# Tuning a nanobody against phosphoribosyl-AMP cyclohydrolase

The surface this nanobody covers on bacterial phosphoribosyl-AMP cyclohydrolase spans the end of a helix, a strand and neighbouring loops. All structures and binding effects here are computed, so experiments might tell a different story.

Target sequence: MNNNIKCEEGAVFSPRFDANGLIVAVVSDADTLEVLMVAYMNEQALNQTLKTGIAHYWSRSRNTLWKKGETSGNFQDIEEIRVDCDQDALWLKVKVRGSGPTCHTGRKSCFYRRMDQQKKLFFKS

Starting nanobody: EVQLVESGGGLVKPGGSLRLSCAASGFTYTIELMAWFRQAPGKEREFVSKILSDGETDYADSVKGRFTISRDNAKNSLYLQMNSLRAEDTAVYYCARNVLSRGIYMRIWGQGTLVTVSS

Predicted structure:
Amino acid sequence: MNNNIKCEEGAVFSPRFDANGLIVAVVSDADTLEVLMVAYMNEQALNQTLKTGIAHYWSRSRNTLWKKGETSGNFQDIEEIRVDCDQDALWLKVKVRGSGPTCHTGRKSCFYRRMDQQKKLFFKS
Amino acid sequence: EVQLVESGGGLVKPGGSLRLSCAASGFTYTIELMAWFRQAPGKEREFVSKILSDGETDYADSVKGRFTISRDNAKNSLYLQMNSLRAEDTAVYYCARNVLSRGIYMRIWGQGTLVTVSS
């Protein structure tokens, strides 16, 4: 009982990583709040993000730390981090340096397609 | 509560130097990093330099070798030594800090100080 109340109502930042040591990060533009991408962090990636103010993620496919923007120069500069109620997900509000794309497809957001009633995808207008 | 106040801006000719200062008051929070940003008219705010809690520094490519960030923890102050100034360095310069306190990680900003580099 008290642990749920402390987690949901208290002032202590206590992120809950899953069984694989990962926490979900929802990433949005700090000015518009448009969701840009979703990624995972392990404890190392989170600590590097807090220390440097630049978003770091954990690449599950490469099994390595991923400093977003390192190749492109489009670093994600952290302006605010929020937690969800049970602290098992993070919301990163970022400003992308150079106003460049977040998605490898060249788009600002990785969420560039919508689903219709027939479960077909079409591009966001 | 927490206030950051920049000073040291002004008019300077190309090739000149300025030293910006940022004083902080009311701080009871853990400071993860301190930084300088700038915003030229009609442009987005851009990163200039930062210094991490362990003293590690970083610079935007456009200012590397010309600008030096430093701090004085006893005076709770942050500095930016700007040498070899160019017209493109003209901007309002903002001091910033990323802080972590009571479960909140956020950036706080100063009011800005204008630097004009002009013949």

Numbering runs sequentially along each chain, without an antibody scheme. Each trial mutates the current lead, initially the starting nanobody, and mutations carry forward only where stated.

## Trial 1: L33→S + Y105→V

What do smaller side chains in CDR1 and CDR3 do?

Prediction: They weaken binding sharply, leaving no reliable pose. In the current lead, L33 rests against target T52, while Y105 packs against target L50, I78 and I81 and hydrogen-bonds to the L50 backbone. Both mutations probably sacrifice packing.

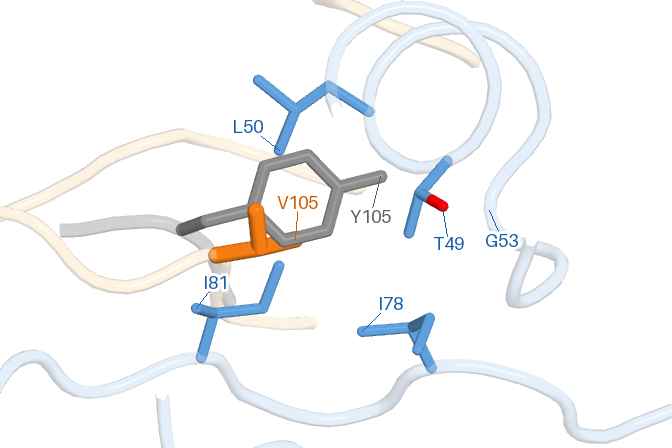
Y105→V overlaid on the earlier pose, with the old side chain gray, the new one orange and target T49, L50, G53, I78 and I81 blue. These views use one predicted model apiece and draw its polar contacts as dashes; the text goes by what most predictions agree on, which may be fewer bonds.

## Trial 2: T57→I + M106→R

How does isoleucine in CDR2 fare alongside arginine in CDR3?

Prediction: The pair strengthens binding and is kept. Position 57 makes no lasting contact, and either residue at 106 only grazes target E79 and E80, although positive charge may suit those acids. Binder W109 gains a hydrogen bond to target E79, while binder E44 and G103 lose their respective bonds to target K95 and A11. Neither mutation can be credited alone.

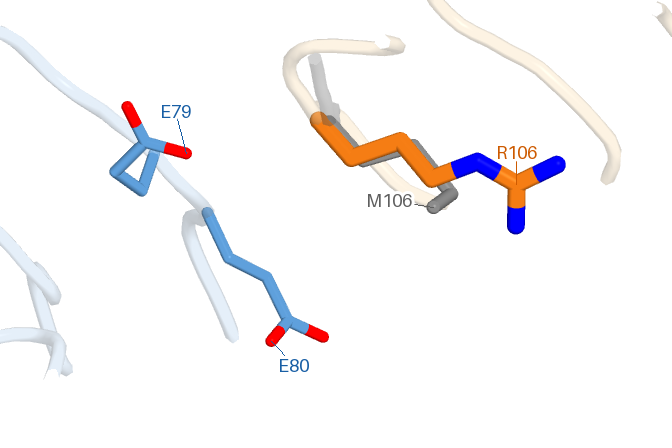
M106→R beside target E79 and E80.

## Trial 3: D54→T + I104→F

What if CDR2 loses an acid and CDR3 gains a ring?

Prediction: Binding becomes much weaker, with no dependable pose. Threonine cannot replace the salt bridge from D54 to target K51, a plausible cause. I104 only brushes target E80 and I81, but added bulk there could also contribute.

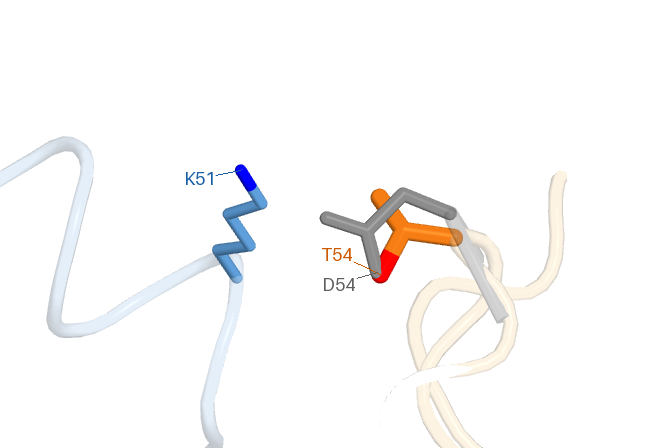
D54→T beside target K51.

## Trial 4: L52→H + N98→I

What follows from making CDR2 more polar and CDR3 less so?

Prediction: Binding weakens greatly, and the pose becomes uncertain. L52 lies against target K51 and T52, and N98 hydrogen-bonds to the backbone of target I78. Histidine may pack poorly, and isoleucine's side chain cannot form hydrogen bonds.

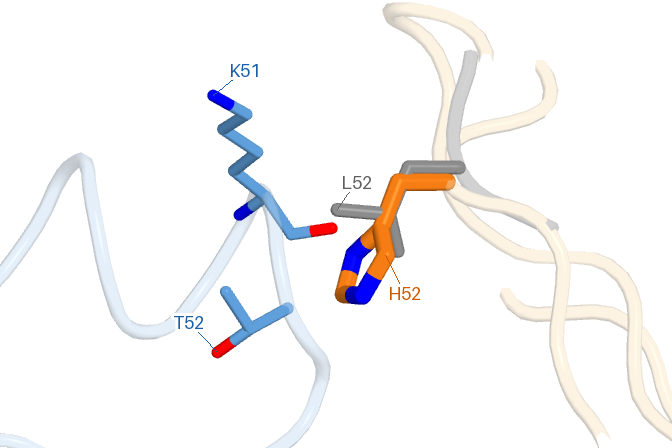
L52→H overlaid on the earlier pose, near target K51 and T52.

## Trial 5: S53→R

Does a long, basic side chain in CDR2 change anything?

Prediction: It strengthens binding, and R53 joins the current lead. Neither serine nor arginine touches the target consistently, so contacts do not explain the gain.

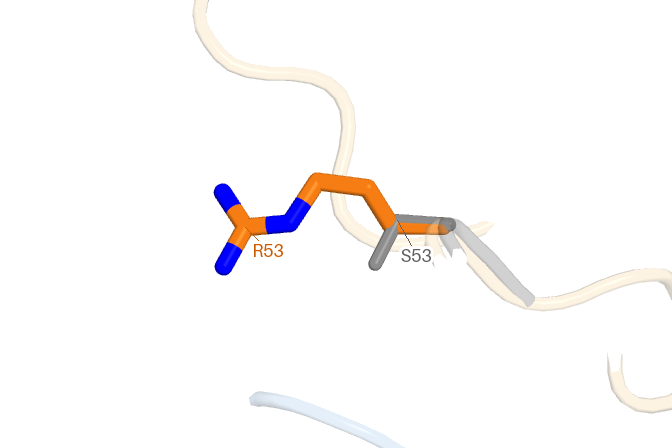
S53→R, with no target residue close enough to draw.

## Trial 6: R107→G

What happens when this CDR3 side chain is removed?

Prediction: Binding is far weaker, with no settled pose. R107 forms a salt bridge with target D77 and meets target E79 through packing and a backbone hydrogen bond. Glycine removes the charge and may loosen the backbone pairing.

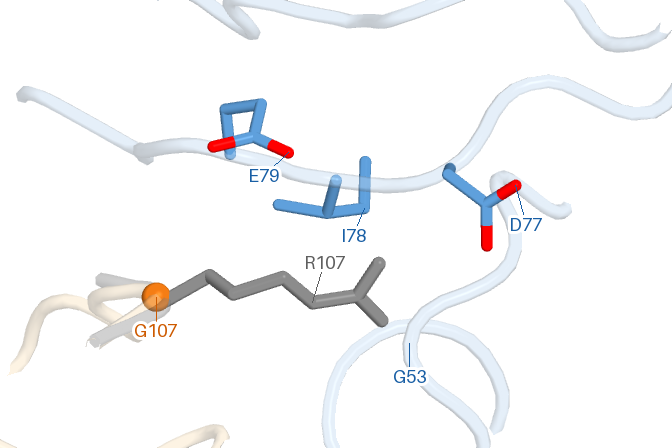
R107→G overlaid on the earlier pose, near target G53, D77, I78 and E79.

## Trial 7: D54→Y + R102→Q

How does neutralizing a charge in both CDR2 and CDR3 play out?

Prediction: It weakens binding markedly. Q102 packs against target A11, which R102 only skims, but Y54 loses the salt bridge to target K51. Binder E44 also loses contacts with target G98 and S99. These losses seem to outweigh the new packing.

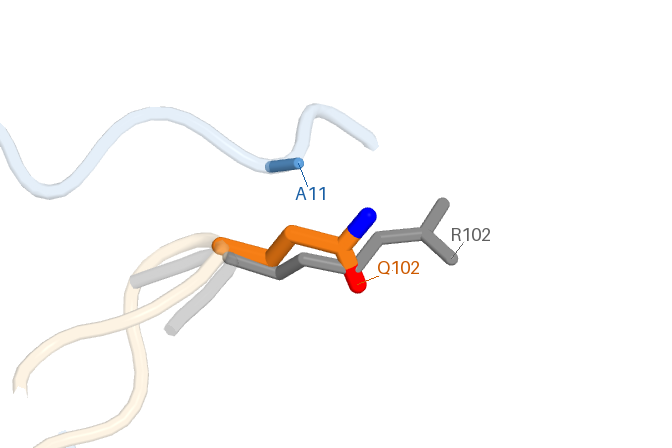
R102→Q beside target A11.

## Trial 8: L33→K + R106→Q

What if CDR1 gains a positive charge while CDR3 loses one?

Prediction: Binding weakens steeply, and no clear pose emerges. Lysine puts a charge where leucine meets target T52. Glutamine replaces an arginine that now rests on target E80, possibly giving up electrostatic attraction. Either could be responsible.

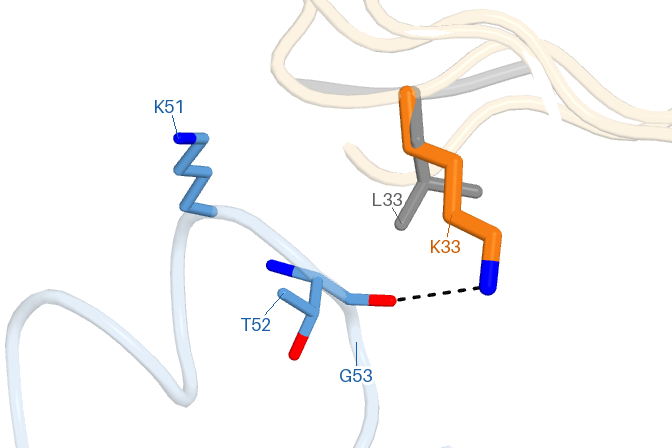
L33→K near target K51, T52 and G53.

## Trial 9: G103→D + R107→M

How does a more negative CDR3 fare?

Prediction: It binds far more weakly and cannot be placed reliably. Methionine cannot keep the salt bridge from R107 to target D77. Aspartate may also crowd the spot where G103 lightly touches target A11 and F13.

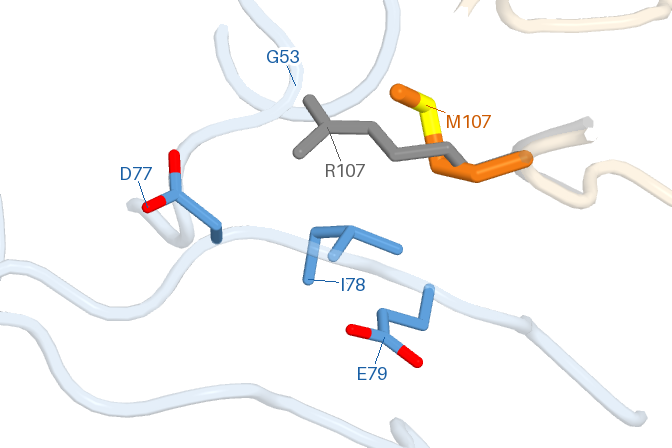
R107→M near target G53, D77, I78 and E79.

## Trial 10: N98→Q

Does lengthening this CDR3 amide by one carbon matter?

Prediction: Yes, it greatly weakens binding. Glutamine keeps the hydrogen bond to the backbone of target I78, yet binder E44 loses its contacts with target G98 and S99. Accommodating the longer side chain may shift the nanobody.

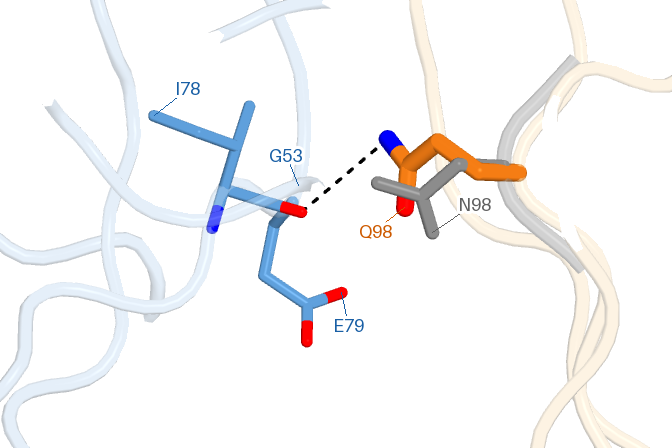
N98→Q near target G53, I78 and E79.

## Trial 11: E32→Y + L52→M

What do tyrosine in CDR1 and methionine in CDR2 bring?

Prediction: Together they strengthen binding, and both carry forward. E32 hardly reaches target L50 and K51, whereas Y32 packs against L50. M52 preserves leucine's contacts with target K51 and T52. Fuller coverage of the helix is a likely reason, though the two effects are not separated.

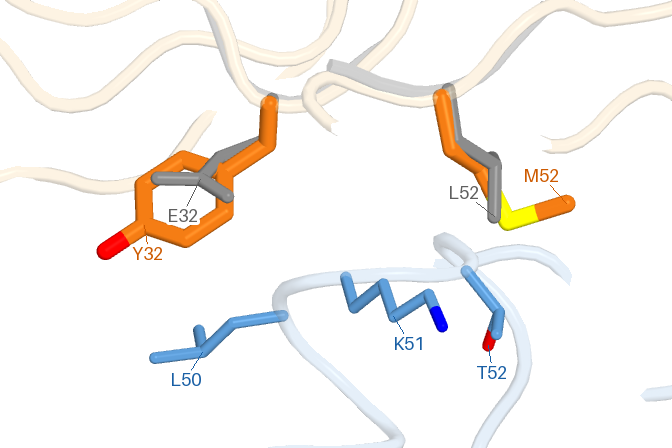
E32→Y + L52→M beside target L50, K51 and T52.

## Trial 12: Y105→F

What is the effect of removing this CDR3 hydroxyl?

Prediction: Binding weakens. Phenylalanine retains the packing against target L50, I78 and I81 and the backbone pairing with I81. The hydrogen bond to the L50 backbone disappears, suggesting that the hydroxyl adds something the ring cannot.

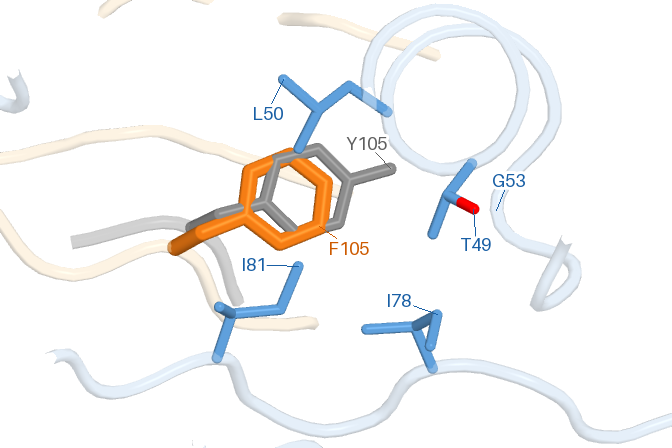
Y105→F among target T49, L50, G53, I78 and I81.

## Trial 13: Y32→V

How does valine compare with tyrosine in CDR1?

Prediction: Valine weakens binding. It packs against target K51 instead of L50, so a small hydrophobic group apparently lacks the reach of the ring.

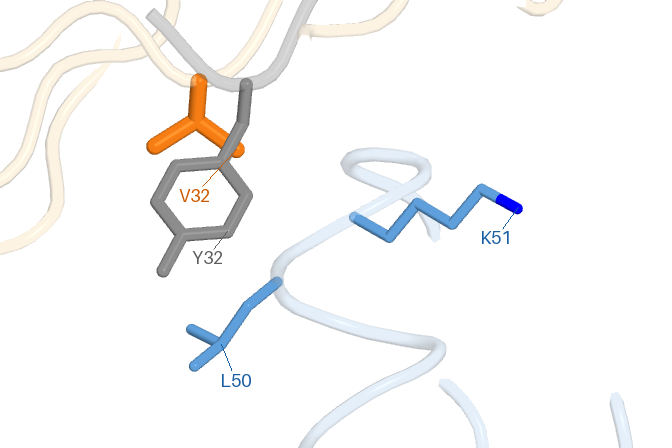
Y32→V beside target L50 and K51.

## Trial 14: Y105→M

What if a flexible chain replaces this CDR3 ring?

Prediction: Binding weakens severely, leaving the pose in doubt. Methionine lacks both the hydroxyl and the flat ring that meets target L50, I78 and I81. Since phenylalanine costs less, aromatic shape probably matters in itself.

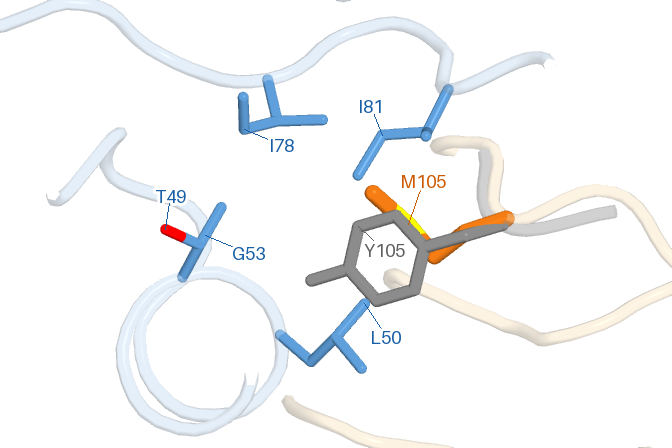
Y105→M among target T49, L50, G53, I78 and I81.

## Trial 15: D54→G + R106→P

What do glycine in CDR2 and proline in CDR3 do?

Prediction: The result is much weaker binding and no trustworthy pose. Glycine removes the acid that pairs with target K51. Proline replaces the arginine lying against target E80 and may distort the backbone pairing on either side.

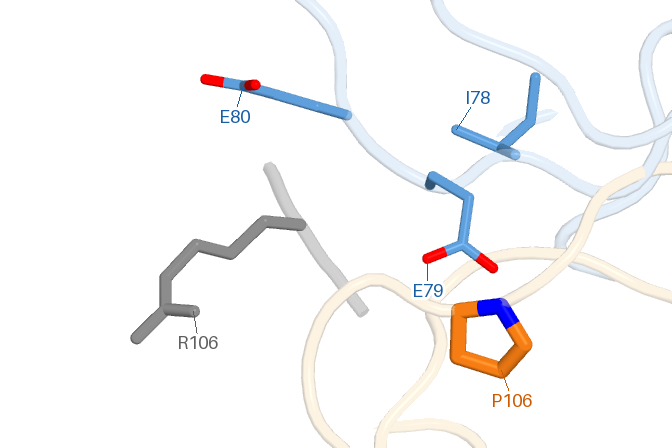
R106→P overlaid on the earlier pose, near target I78, E79 and E80.

## Trial 16: Y32→F + L33→R

How does CDR1 respond to losing a hydroxyl and gaining a charge?

Prediction: Binding weakens drastically, with no convincing pose. Phenylalanine retains a ring that could meet target L50, while arginine brings bulk and charge to leucine's place against target T52. Arginine seems the likelier cause, but is not tested alone.

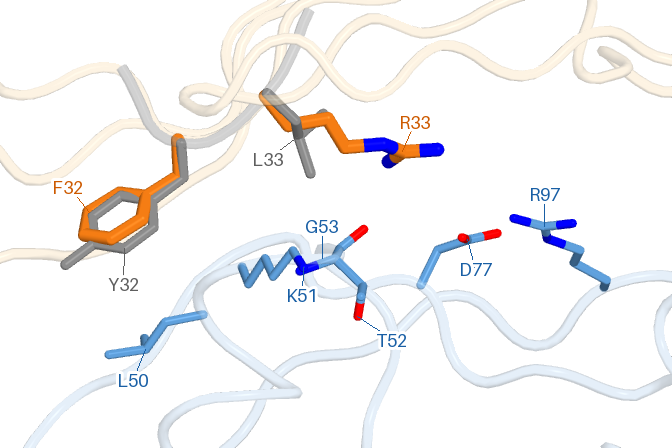
Y32→F + L33→R near target L50, K51, T52, G53, D77 and R97.

## Trial 17: Y105→F + R106→K

What comes of two conservative CDR3 mutations together?

Prediction: They weaken binding sharply. F105 keeps its packing but loses the hydrogen bond to target L50, and K106 still lies against target E80. The drop exceeds that of Y105→F alone, implying a cost from lysine that the contacts do not explain.

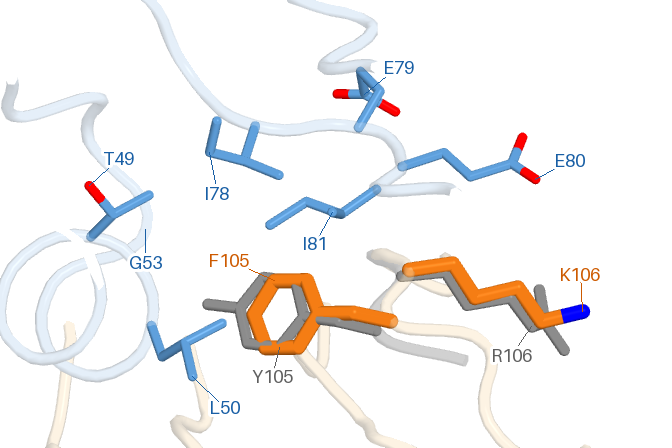
Y105→F + R106→K near target L50, I78, E79, E80 and I81.

## The final design

The best design comes from trial 11 and carries E32→Y + L52→M + S53→R + T57→I + M106→R. It is predicted to bind far more strongly than the start, with a confidently modelled interface.

Final nanobody: EVQLVESGGGLVKPGGSLRLSCAASGFTYTIYLMAWFRQAPGKEREFVSKIMRDGEIDYADSVKGRFTISRDNAKNSLYLQMNSLRAEDTAVYYCARNVLSRGIYRRIWGQGTLVTVSS

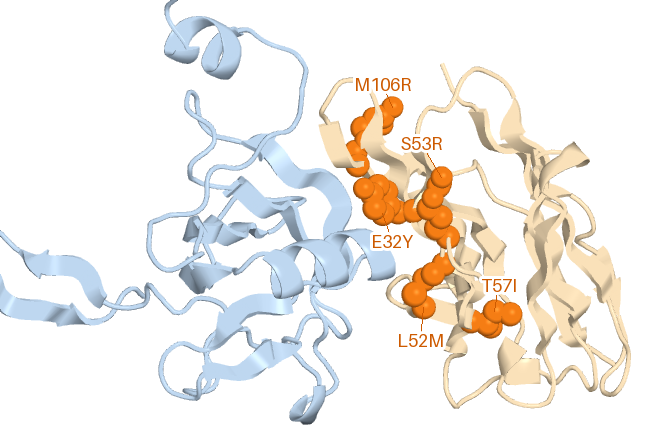
The final complex, with the target pale blue, the binder pale orange and side chains that differ from the start as orange spheres.

## What this target wants

Along the target's acidic strand, the predictions favor a positively charged CDR3 that pairs backbone to backbone. Binder R107 bridges to target D77, R106 lies against target E80, and the short amide of N98 reaches the backbone of target I78. Binder position 105 does best as tyrosine, supplying both ring and hydroxyl.

At the helix, they favor an aromatic residue at binder position 32 and nonpolar chains at 33 and 52, covering target L50, K51 and T52. The binder's acids D54 and E56 pair with target K51. In the framework, E44 contacts target G98 and S99, and W109 meets target E79. Binder R53 and I57 belong to the favored design without an evident contact role.

The predictions argue against replacing binder Y105 or R107, lengthening N98 or shrinking Y32. Charged or small polar residues at 33, loss of the acid at 54 and replacement of R106 also look unfavorable, though that evidence comes only from paired mutations.